The binder covers a mostly helical face of its target, a DUF6616 family protein from an unclassified Methylobacterium (the sequence may be just one domain). Alanines and leucines lie along this face, with serines, a glycine, a glutamine and a lysine among them. The binder is a nanobody of 120 residues that reaches the surface mainly through its three loops, CDR1, CDR2 and CDR3.

Target sequence: MSHYLIELYTAKPAWLALSQDEREHFLSAIDSAMPLLSKAGVEPMTFGRVDPSQRHPASHSFYAVWRCRDEAALEALVSGIAQSGWHDHFDTINACGEGVGLIDHLSQLGDLA

Starting nanobody: QVKLQQSGGGLVQPGGSLRLSCAASESIANAFAVGWYRQAPGNQRELVATILIGGLEIYADSVKGRFTISRDNAKNTVYLQMNNLEPGDTAVYYCNLFGRKGPYTLVNYWGQGTQVTVSS

Here is the predicted structure of the unmutated complex.
């Protein structure tokens, strides 16, 4: 069963204070980790800017969607992001867990106590 | 600066076993990955086995079921138990730690290399 990580994030003052070289080094380090994460079953799905004009918008600036082969791959991704220093530079909230289809999800909602 | 000191290795007959050790000068508990690569003459360095942060173990297909990676965080040491060795396992084995250097950088640290030779 695939697992997913959804991140919403906004740059912190600490990120905005970095030089272009420092930002490039940090972002390059993320890129260098991707081959090993891919072997672990982590797939970067899509990334983008939050559209603030939609109803009920998140207050964060960006989103990321990751697909993981299983729970172990999800843990490697979440722990790896934390270890990278990402949260020192980006104010981030996560949603993660096992994916299900829409029909099964509607049953989950209907069964709430 | 992380330093990686390897030990173990040597000459062994096919079907034999060896255990490699790698002691790190700093904690390995929060490394993004700690593990082993190998390089035979004329080939590129290839992954053998690694433990990711979070505990996931990754093995090359060619060693699955024969090799076991483990670590002892209290001793900052990673181990590779190699069983049922084959001539194709002959290579220099390198300990690897992939981790942070300062607030902006992930780097690979490498051990000095240990020769493993599987020959009758």
């Amino acid at each position: 069963m695939s697992h997913y990580l959804i991140e919403l994030y906004t740059a912190k003052p600490a990120w905005l204070a970095l030089s272009q070289d420092e930002r490039e080094h940090f972002l390059s380090a993320i890129d260098s980790a991707m081959p090993l994460l891919s072997k672990a079953g982590v797939e970067p799905m899509t990334f983008g800017r939050v559209d603030p004009s939609q109803r009920h918008p998140a207050s964060h600036s960006f989103y990321a969607v990751w697909r993981c082969r299983d729970e172990a791959a999800l843990e490697a991704l979440v722990s790896g992001i934390a270890q990278s220093g990402w949260h020192d530079h980006f104010d981030t909230i996560n949603a993660c867990g096992e994916g299900v289809g829409l029909i099964d999800h509607l049953s989950q909602l209907g069964d709430l106590a | 600066q992380v330093k990686l000191q390897q030990s173990g290795g040597g000459l062994v007959q096919p079907g034999g076993s060896l255990r490699l050790s790698c002691a790190a000068s700093e904690s390995i508990a929060n490394a993004f990955a700690v593990g082993w690569y190998r390089q035979a003459p004329g080939n590129q360095r290839e992954l053998v086995a690694t433990i990711l942060i979070g505990g996931l173990e990754i093995y090359a297909d060619s060693v699955k079921g024969r090799f076991t990676i483990s670590r002892d965080n209290a001793k900052n040491t990673v181990y590779l138990q190699m069983n049922n060795l084959e001539p194709g396992d002959t290579a220099v084995y390198y300990c690897n730690l992939f981790g942070r250097k300062g607030p902006y950088t992930l780097v690979n640290y490498w051990g000095q290399g240990t020769q493993v030779t599987v020959s009758s």

Nothing here has been tested at the bench, so every structure and every effect on binding is a model's prediction. Numbering runs sequentially along each chain, without an antibody scheme. Each trial makes replacements in the parent, the best design so far, and is compared with it.

Trial 1 is F32V/L52N. Phe32 in CDR1 rests against the target's Ala33, Leu37 and Gly80, and Leu52 in CDR2 against its Leu36. The pair is strongly disfavored by the calculation. No reliable placement of the nanobody emerges. Shrinking one side chain and making the other polar probably leaves this hydrophobic patch poorly covered.

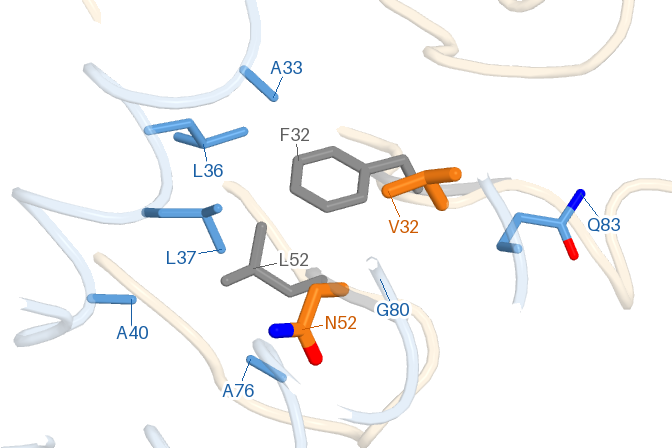
F32V/L52N is laid onto the parent's pose near target Ala33, Leu36, Leu37 and Gly80, with old side chains gray, new ones orange and target residues blue. In every panel, a dashed line is a polar contact in that particular model; the text counts only contacts that most of the models share.

Trial 2, T50K/L56Y, changes CDR2, where Thr50 grazes the target's Leu36 and Leu56 lies against its Ala40. The calculation strongly disfavors it. Again the complex is uncertain, so contacts offer no explanation, though a charged lysine would be an awkward neighbor for a leucine.

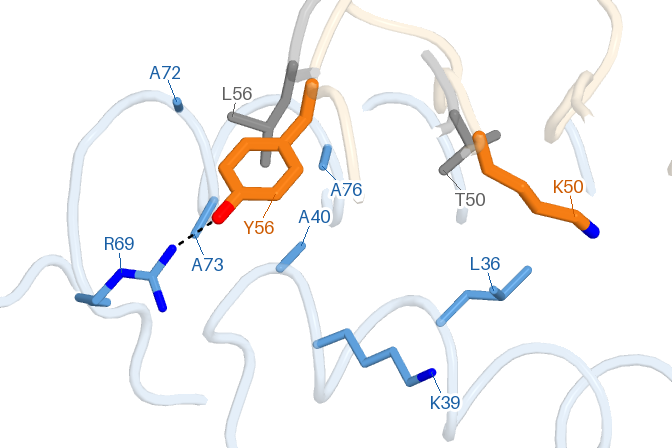
T50K/L56Y is shown near target Leu36, Lys39 and Ala40.

Trial 3 is I53V/I58L. In CDR2, Ile53 touches the target's Ser79 and Gln83, and Ile58 its Lys39 and Ala40. This variant is favored by the calculation and becomes the parent. Val53 keeps Ser79, Leu58 adds Leu36 to its partners, and the binder's Tyr59 gains a backbone hydrogen bond to Lys39. Leucine branches farther from the backbone than isoleucine and may fit this helix better, although neither replacement is tested alone.

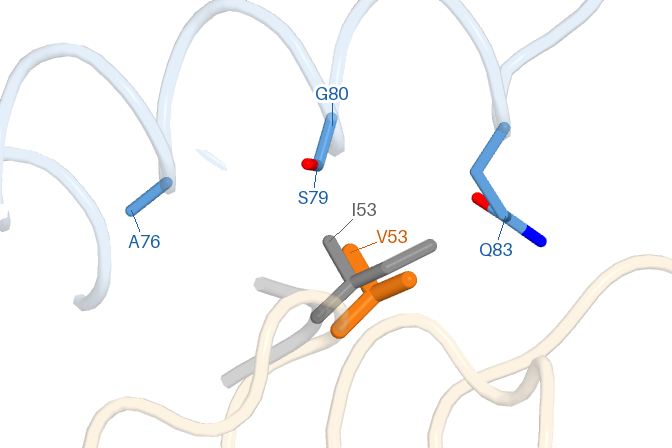
I53V is shown beside target Ser79, Gly80 and Gln83.

Trial 4, V53T/L56R, replaces the residues touching the target's Ser79 and Ala40. It is heavily disfavored. Thr53 meets Ser79 and Gln83, while Arg56 hydrogen bonds to the Ala40 backbone and forms a salt bridge with target Asp70. However, it also approaches the like charge of target Arg69, and the binder's Tyr59 bond disappears. New polar contacts may not repay the costs of repulsion and shedding water.

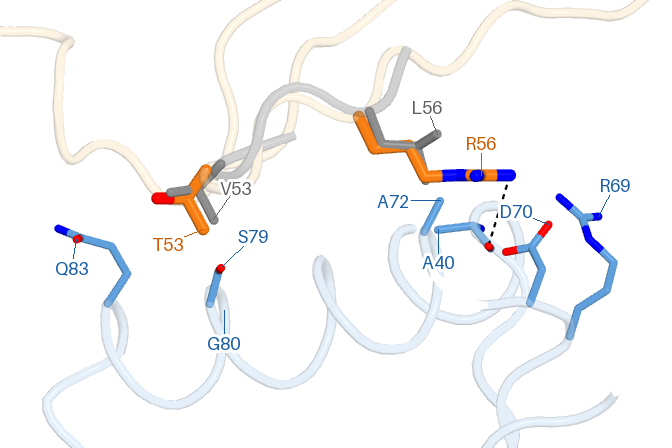
V53T/L56R is shown with target Ala40, Arg69, Asp70 and Ser79.

Trial 5 is L56W/F98L. Leu56 covers the target's Ala40, and Phe98 in CDR3 covers its Ser32 and Ala33. The calculation disfavors the pair by a wide margin. It finds no dependable pose; both sites stay hydrophobic, so size and shape are the likelier trouble.

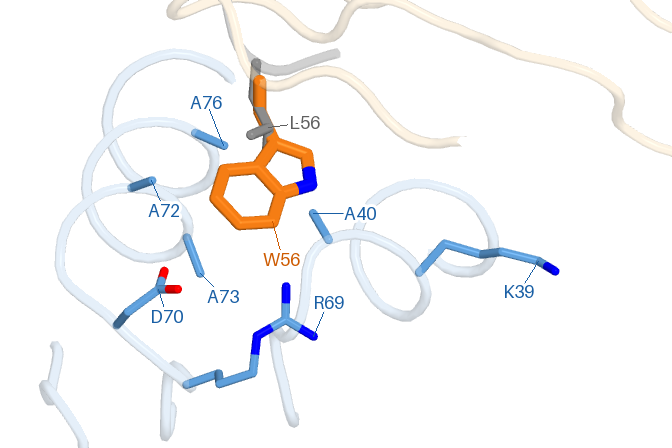
L56W is shown near target Lys39, Ala40 and Ala72.

In trial 6, T50L/Y104M, Thr50 starts at the edge of the target's Leu36. Tyr104 in CDR3 touches target Leu18 and Glu22 and shares a backbone hydrogen bond with Phe26. The result is disfavored. Leu50 reaches Leu36 and Met104 meets Leu18 and Phe26, but the binder's Leu52 loses Leu36 and Tyr59 loses its bond. The added leucine may merely displace an existing contact.

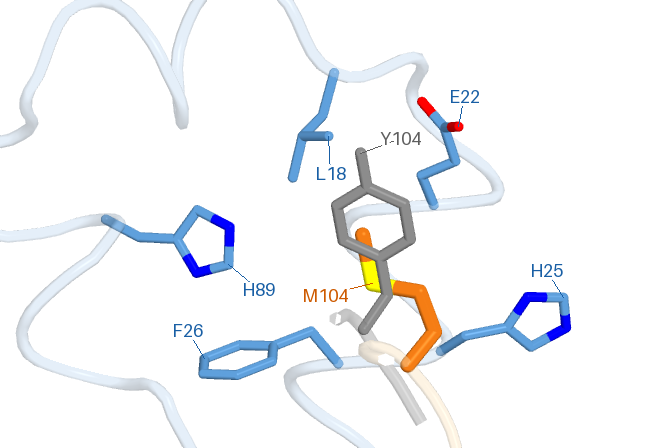
Y104M is shown among target Leu18, Glu22, His25 and Phe26.

Trial 7 is F32I/F98V. Phe32 spans the target's Ala33, Leu36, Leu37 and Gly80, with Phe98 nearby on Ser32 and Ala33. The calculation disfavors the change. Ile32 shifts to target Gln83 and Ser84, Val98 makes no lasting contact, and the binder's Tyr104 loses its backbone bond. These smaller, branched side chains apparently cannot cover what the rings did.

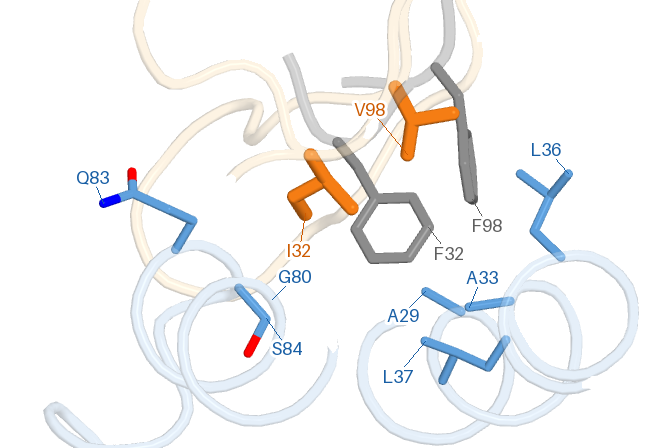
F32I/F98V is shown near target Ala33, Leu37, Gln83 and Ser84.

Trial 8, F32H/R100G, replaces Phe32 on that same patch and Arg100 in CDR3, which touches the target's Ser84 and hydrogen bonds to its Gln83 backbone. This is strongly disfavored. His32 bonds to the backbone of target Gly80 and touches Gln83 but leaves the hydrophobic patch, and Gly100 has no steady partner. The binder's Tyr59 and Tyr104 bonds also go. A polar ring seems a poor substitute, though losing arginine may contribute.

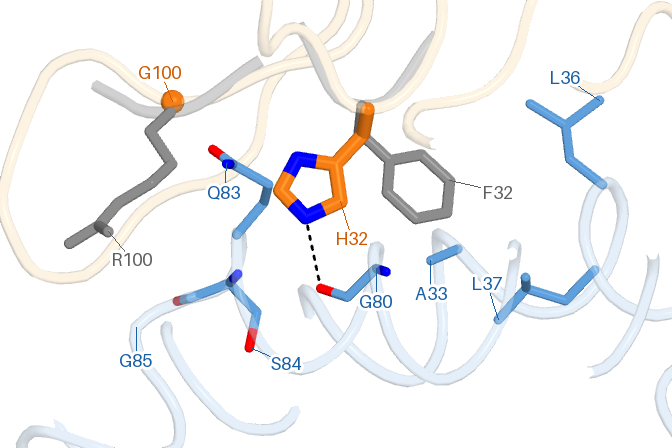
F32H/R100G is shown with target Leu37, Gly80, Gln83 and Ser84.

Trial 9 is L52S/G54F. Leu52 leans on the target's Leu36, and Gly54 only brushes its Ser79. The calculation weighs heavily against the pair. The nanobody finds no convincing position, perhaps because serine uncovers Leu36 or because a ring crowds the turn that glycine occupied.

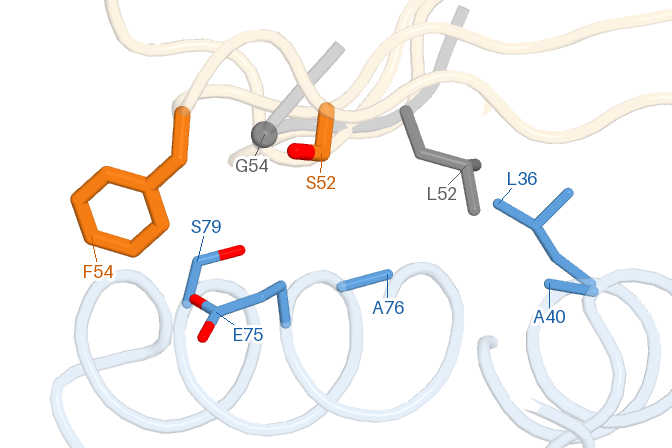
L52S/G54F is shown near target Leu36, Ala76 and Ser79.

Trial 10, V53T/R100I, alters Val53, beside the target's Ser79, and Arg100, beside its Gln83 and Ser84. It is disfavored by the calculation. Thr53 keeps Ser79, but Ile100 has no stable contact and the binder's Tyr104 bond is lost. Like glycine, isoleucine cannot supply arginine's reach or side-chain hydrogen bonds, which may explain the decline.

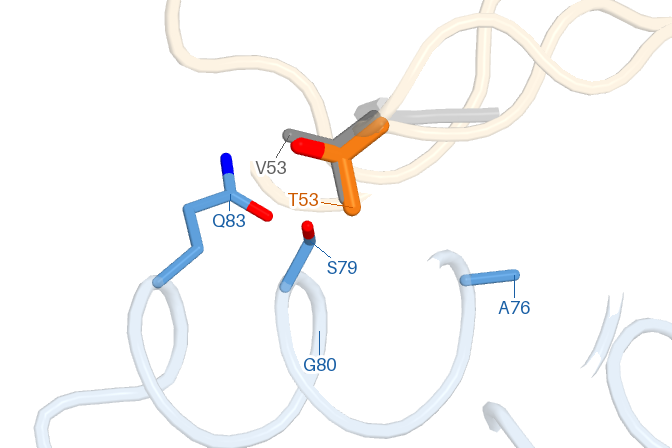
V53T is shown beside target Ser79, Gly80 and Gln83.

Trial 11 is L52S/L56V, replacing the leucines over the target's Leu36 and Ala40. The variant is sharply disfavored. No trustworthy pose results, as with each earlier polar replacement at binder position 52. That pattern suggests a need for a hydrophobic side chain there, though another replacement always comes along.

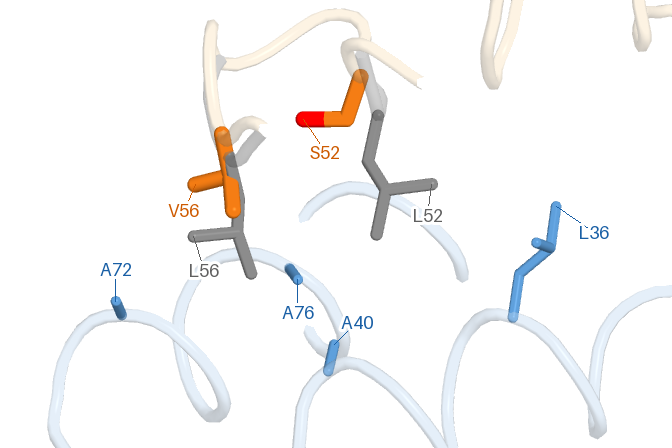
L52S/L56V is laid onto the parent's pose near target Leu36 and Ala40.

Trial 12, F32Y/L56Y, puts tyrosines in place of Phe32, on the patch around the target's Leu37, and Leu56, on its Ala40. The calculation strongly disfavors them. Tyr32 keeps Ala33 and Gly80 but loses both target leucines. Tyr56 adds target Ala72, while the binder's Tyr59 bond breaks. Even an added hydroxyl may be unwelcome on this nonpolar patch.

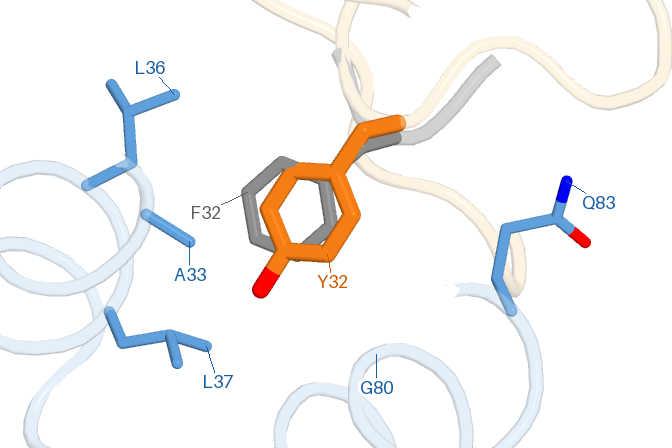
F32Y is shown with target Ala33, Leu36, Leu37 and Gly80.

Trial 13 is L58I/F98Y. Leu58 touches the target's Leu36, Lys39 and Ala40, and Phe98 its Ser32 and Ala33. The pair is disfavored by a large margin. Ile58 loses Leu36, as does the binder's Phe32, and Tyr98 trades its packing for a hydrogen bond to the backbone of target Ala29. The binder's Tyr59 and Tyr104 bonds vanish. This fits a preference for leucine at 58, without isolating it.

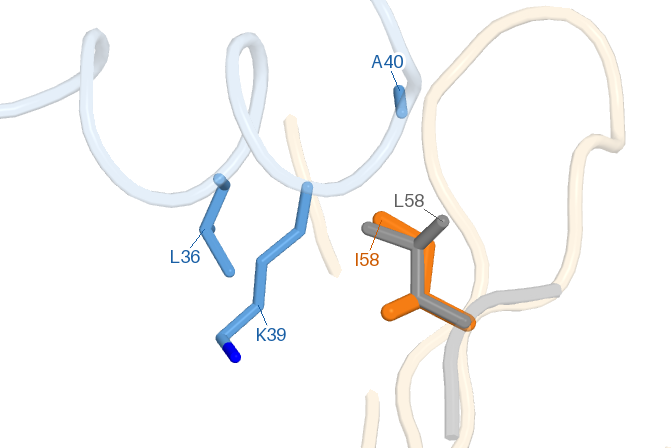
L58I is shown against target Leu36, Lys39 and Ala40.

In trial 14, A33F/F98M, the binder's Ala33 lightly touches target Leu36, while Phe98 covers target Ser32 and Ala33. The calculation strongly disfavors this combination. Phe33 reaches target Ala33 and Leu36, but Met98 only skims its partners. The binder's Phe32 leaves both target leucines for Gln83 and Ser84, and Leu52 loses Leu36. The new ring probably pushes its neighbors out of place.

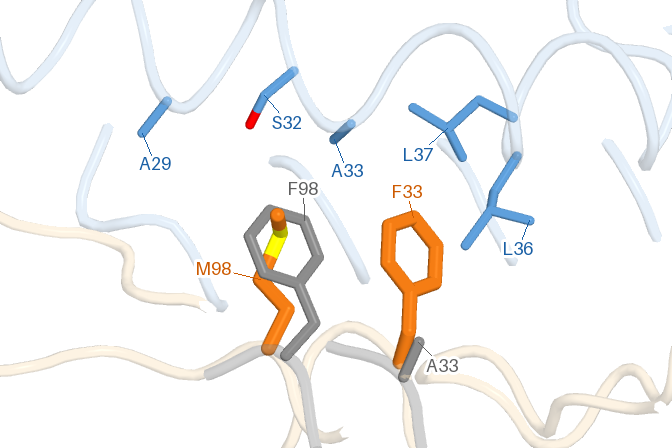
A33F/F98M is shown near target Ser32, Ala33 and Leu36.

Trial 15 is L58Y/L106F. Leu58 spans the target's Leu36, Lys39 and Ala40, and Leu106 in CDR3 meets its Ala29. The outcome is heavily disfavored. Phe106 adds target Ser84, but Tyr58 retains only Lys39, and the binder's Leu52 contact and Tyr59 bond are lost. Tyrosine may be too bulky to let CDR2 settle against the helix.

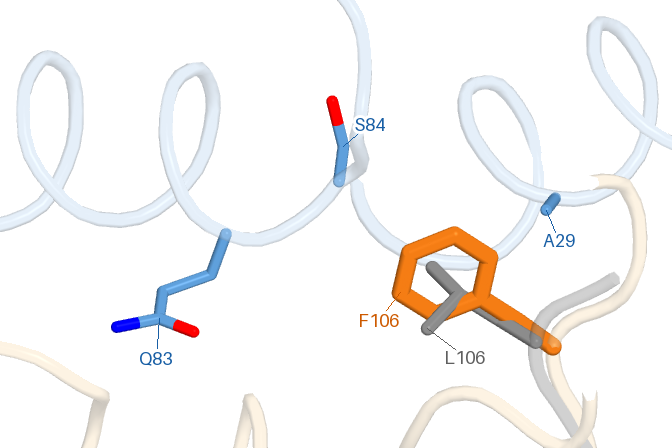
L106F is shown with target Ala29, Gln83 and Ser84.

Trial 16, G54L/F98W, enlarges Gly54, at the fringe of the target's Ser79, and Phe98, over its Ser32 and Ala33. It is strongly disfavored by the calculation. The pose is unresolved, as it was with phenylalanine at 54, hinting that this turn has little room for a large side chain.

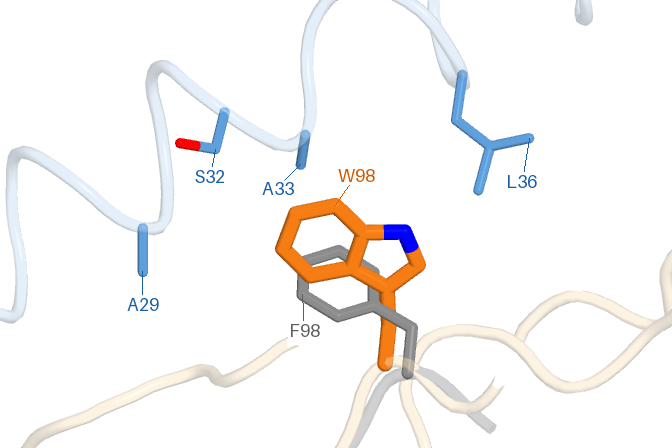
F98W is shown near target Ala29, Ser32 and Ala33.

Trial 17 is G99K/P103R, both in CDR3. Gly99 has no steady partner, and Pro103 skims the target's Phe26 and His89. The calculation favors the pair, and it becomes the parent. Lys99 makes no lasting contact, and Arg103 only grazes target Asp88. Elsewhere, the binder's Tyr104 leaves Leu18 and Glu22 to hydrogen bond with His25, Arg100 reaches Gly85, Asn30 meets Gln83, and Phe32 loses Leu36. The new residues' contacts explain little; a reshaped loop or positive charge near Asp88 may be responsible.

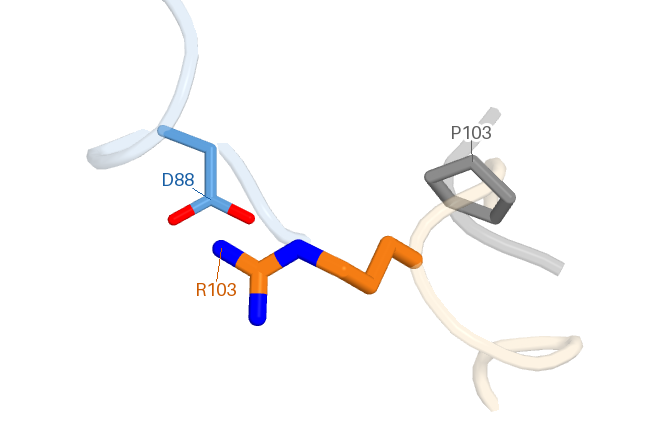
P103R is shown near target Asp88.

Trial 18 is L58V/F98W. Leu58 still covers the target's Leu36, Lys39 and Ala40, and Phe98 its Ser32 and Ala33. The calculation disfavors the variant. Both new residues keep those partners, yet the binder's Tyr59 bond, its Tyr104 bond to His25 and its Asn30 contact disappear. Touching the same residues with different shapes may shift the loops enough to spoil contacts farther away.

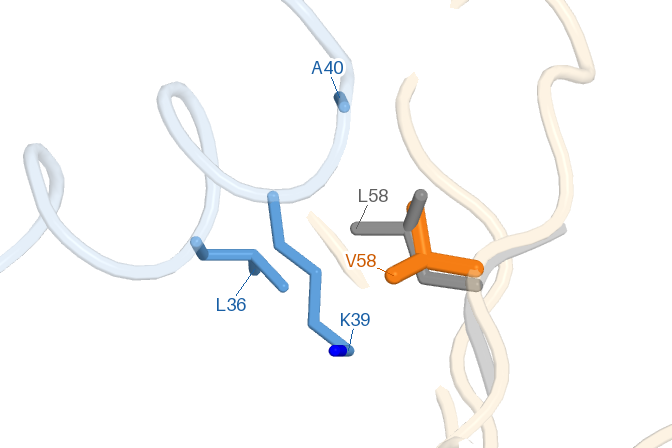
L58V is shown against target Leu36, Lys39 and Ala40.

Trial 19 applies L58Y/L106F to the current parent, where Leu58 has the same partners and Leu106 lies against the target's Ser84. Once more the pair is strongly disfavored. Phe106 touches Ala29 and Ser84, Tyr58 keeps only Lys39, and the binder loses the Tyr59 bond and the Tyr104 bond to His25. The repeated losses suggest a poor fit at 58, though Phe106 may share the blame.

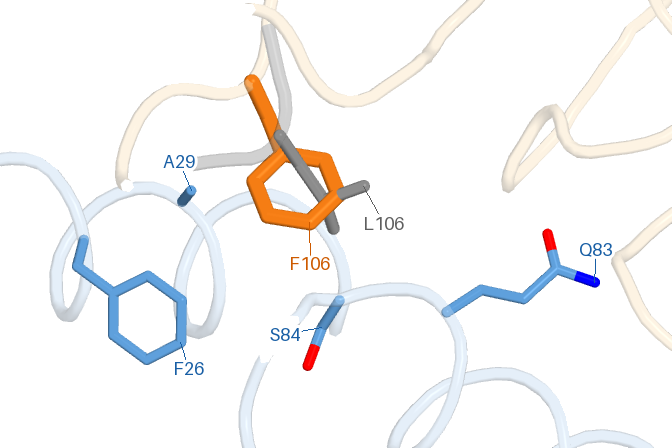
L106F is shown among target Phe26, Ala29, Gln83 and Ser84.

The best design overall comes from trial 17 and carries I53V/I58L/G99K/P103R. The calculation strongly favors it over the start and is confident of its interface.

Final nanobody: QVKLQQSGGGLVQPGGSLRLSCAASESIANAFAVGWYRQAPGNQRELVATILVGGLELYADSVKGRFTISRDNAKNTVYLQMNNLEPGDTAVYYCNLFKRKGRYTLVNYWGQGTQVTVSS

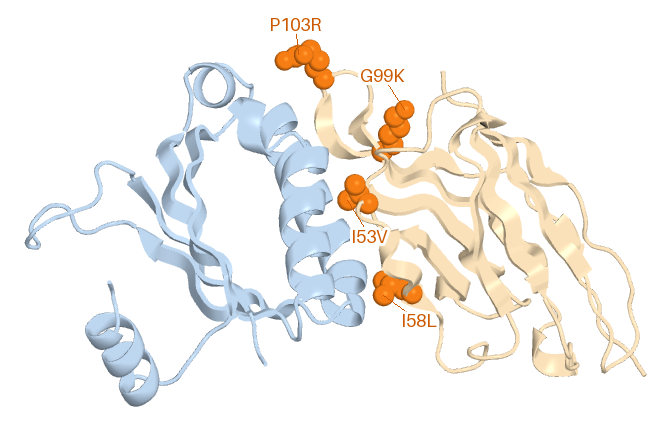
The whole final complex is shown with the target pale blue, the binder pale orange and side chains that differ from the start as orange spheres.

The predictions favor closely fitted hydrophobic side chains over the target helix running from Ser32 to Ala40. On the binder, that means Phe32 over Ala33, Leu37 and Gly80, and Phe98 over Ser32 and Ala33. It also means Leu52 on Leu36, Leu56 on Ala40, and Leu58 across Leu36, Lys39 and Ala40, with the backbone of binder Tyr59 bonded to Lys39. Beside the target's Ser79, they favor a compact Val53 and an unchanged Gly54.

At the rim, the predictions favor polar and basic residues in CDR3. In the final model, binder Arg100 forms a salt bridge with target Asp88 and Tyr104 hydrogen bonds to target His25, with Lys99 and Arg103 in the same loop. Binder Thr105 lies against target His25, Phe26 and Ala29.

What they suggest avoiding is polarity on the hydrophobic patch, extra bulk at binder positions 33, 50, 54, 56 and 58, arginine near the target's Arg69, and loss of the binder's Phe32, Phe98 or Arg100. Because every trial pairs replacements, these preferences are inferences from recurring patterns in the predictions.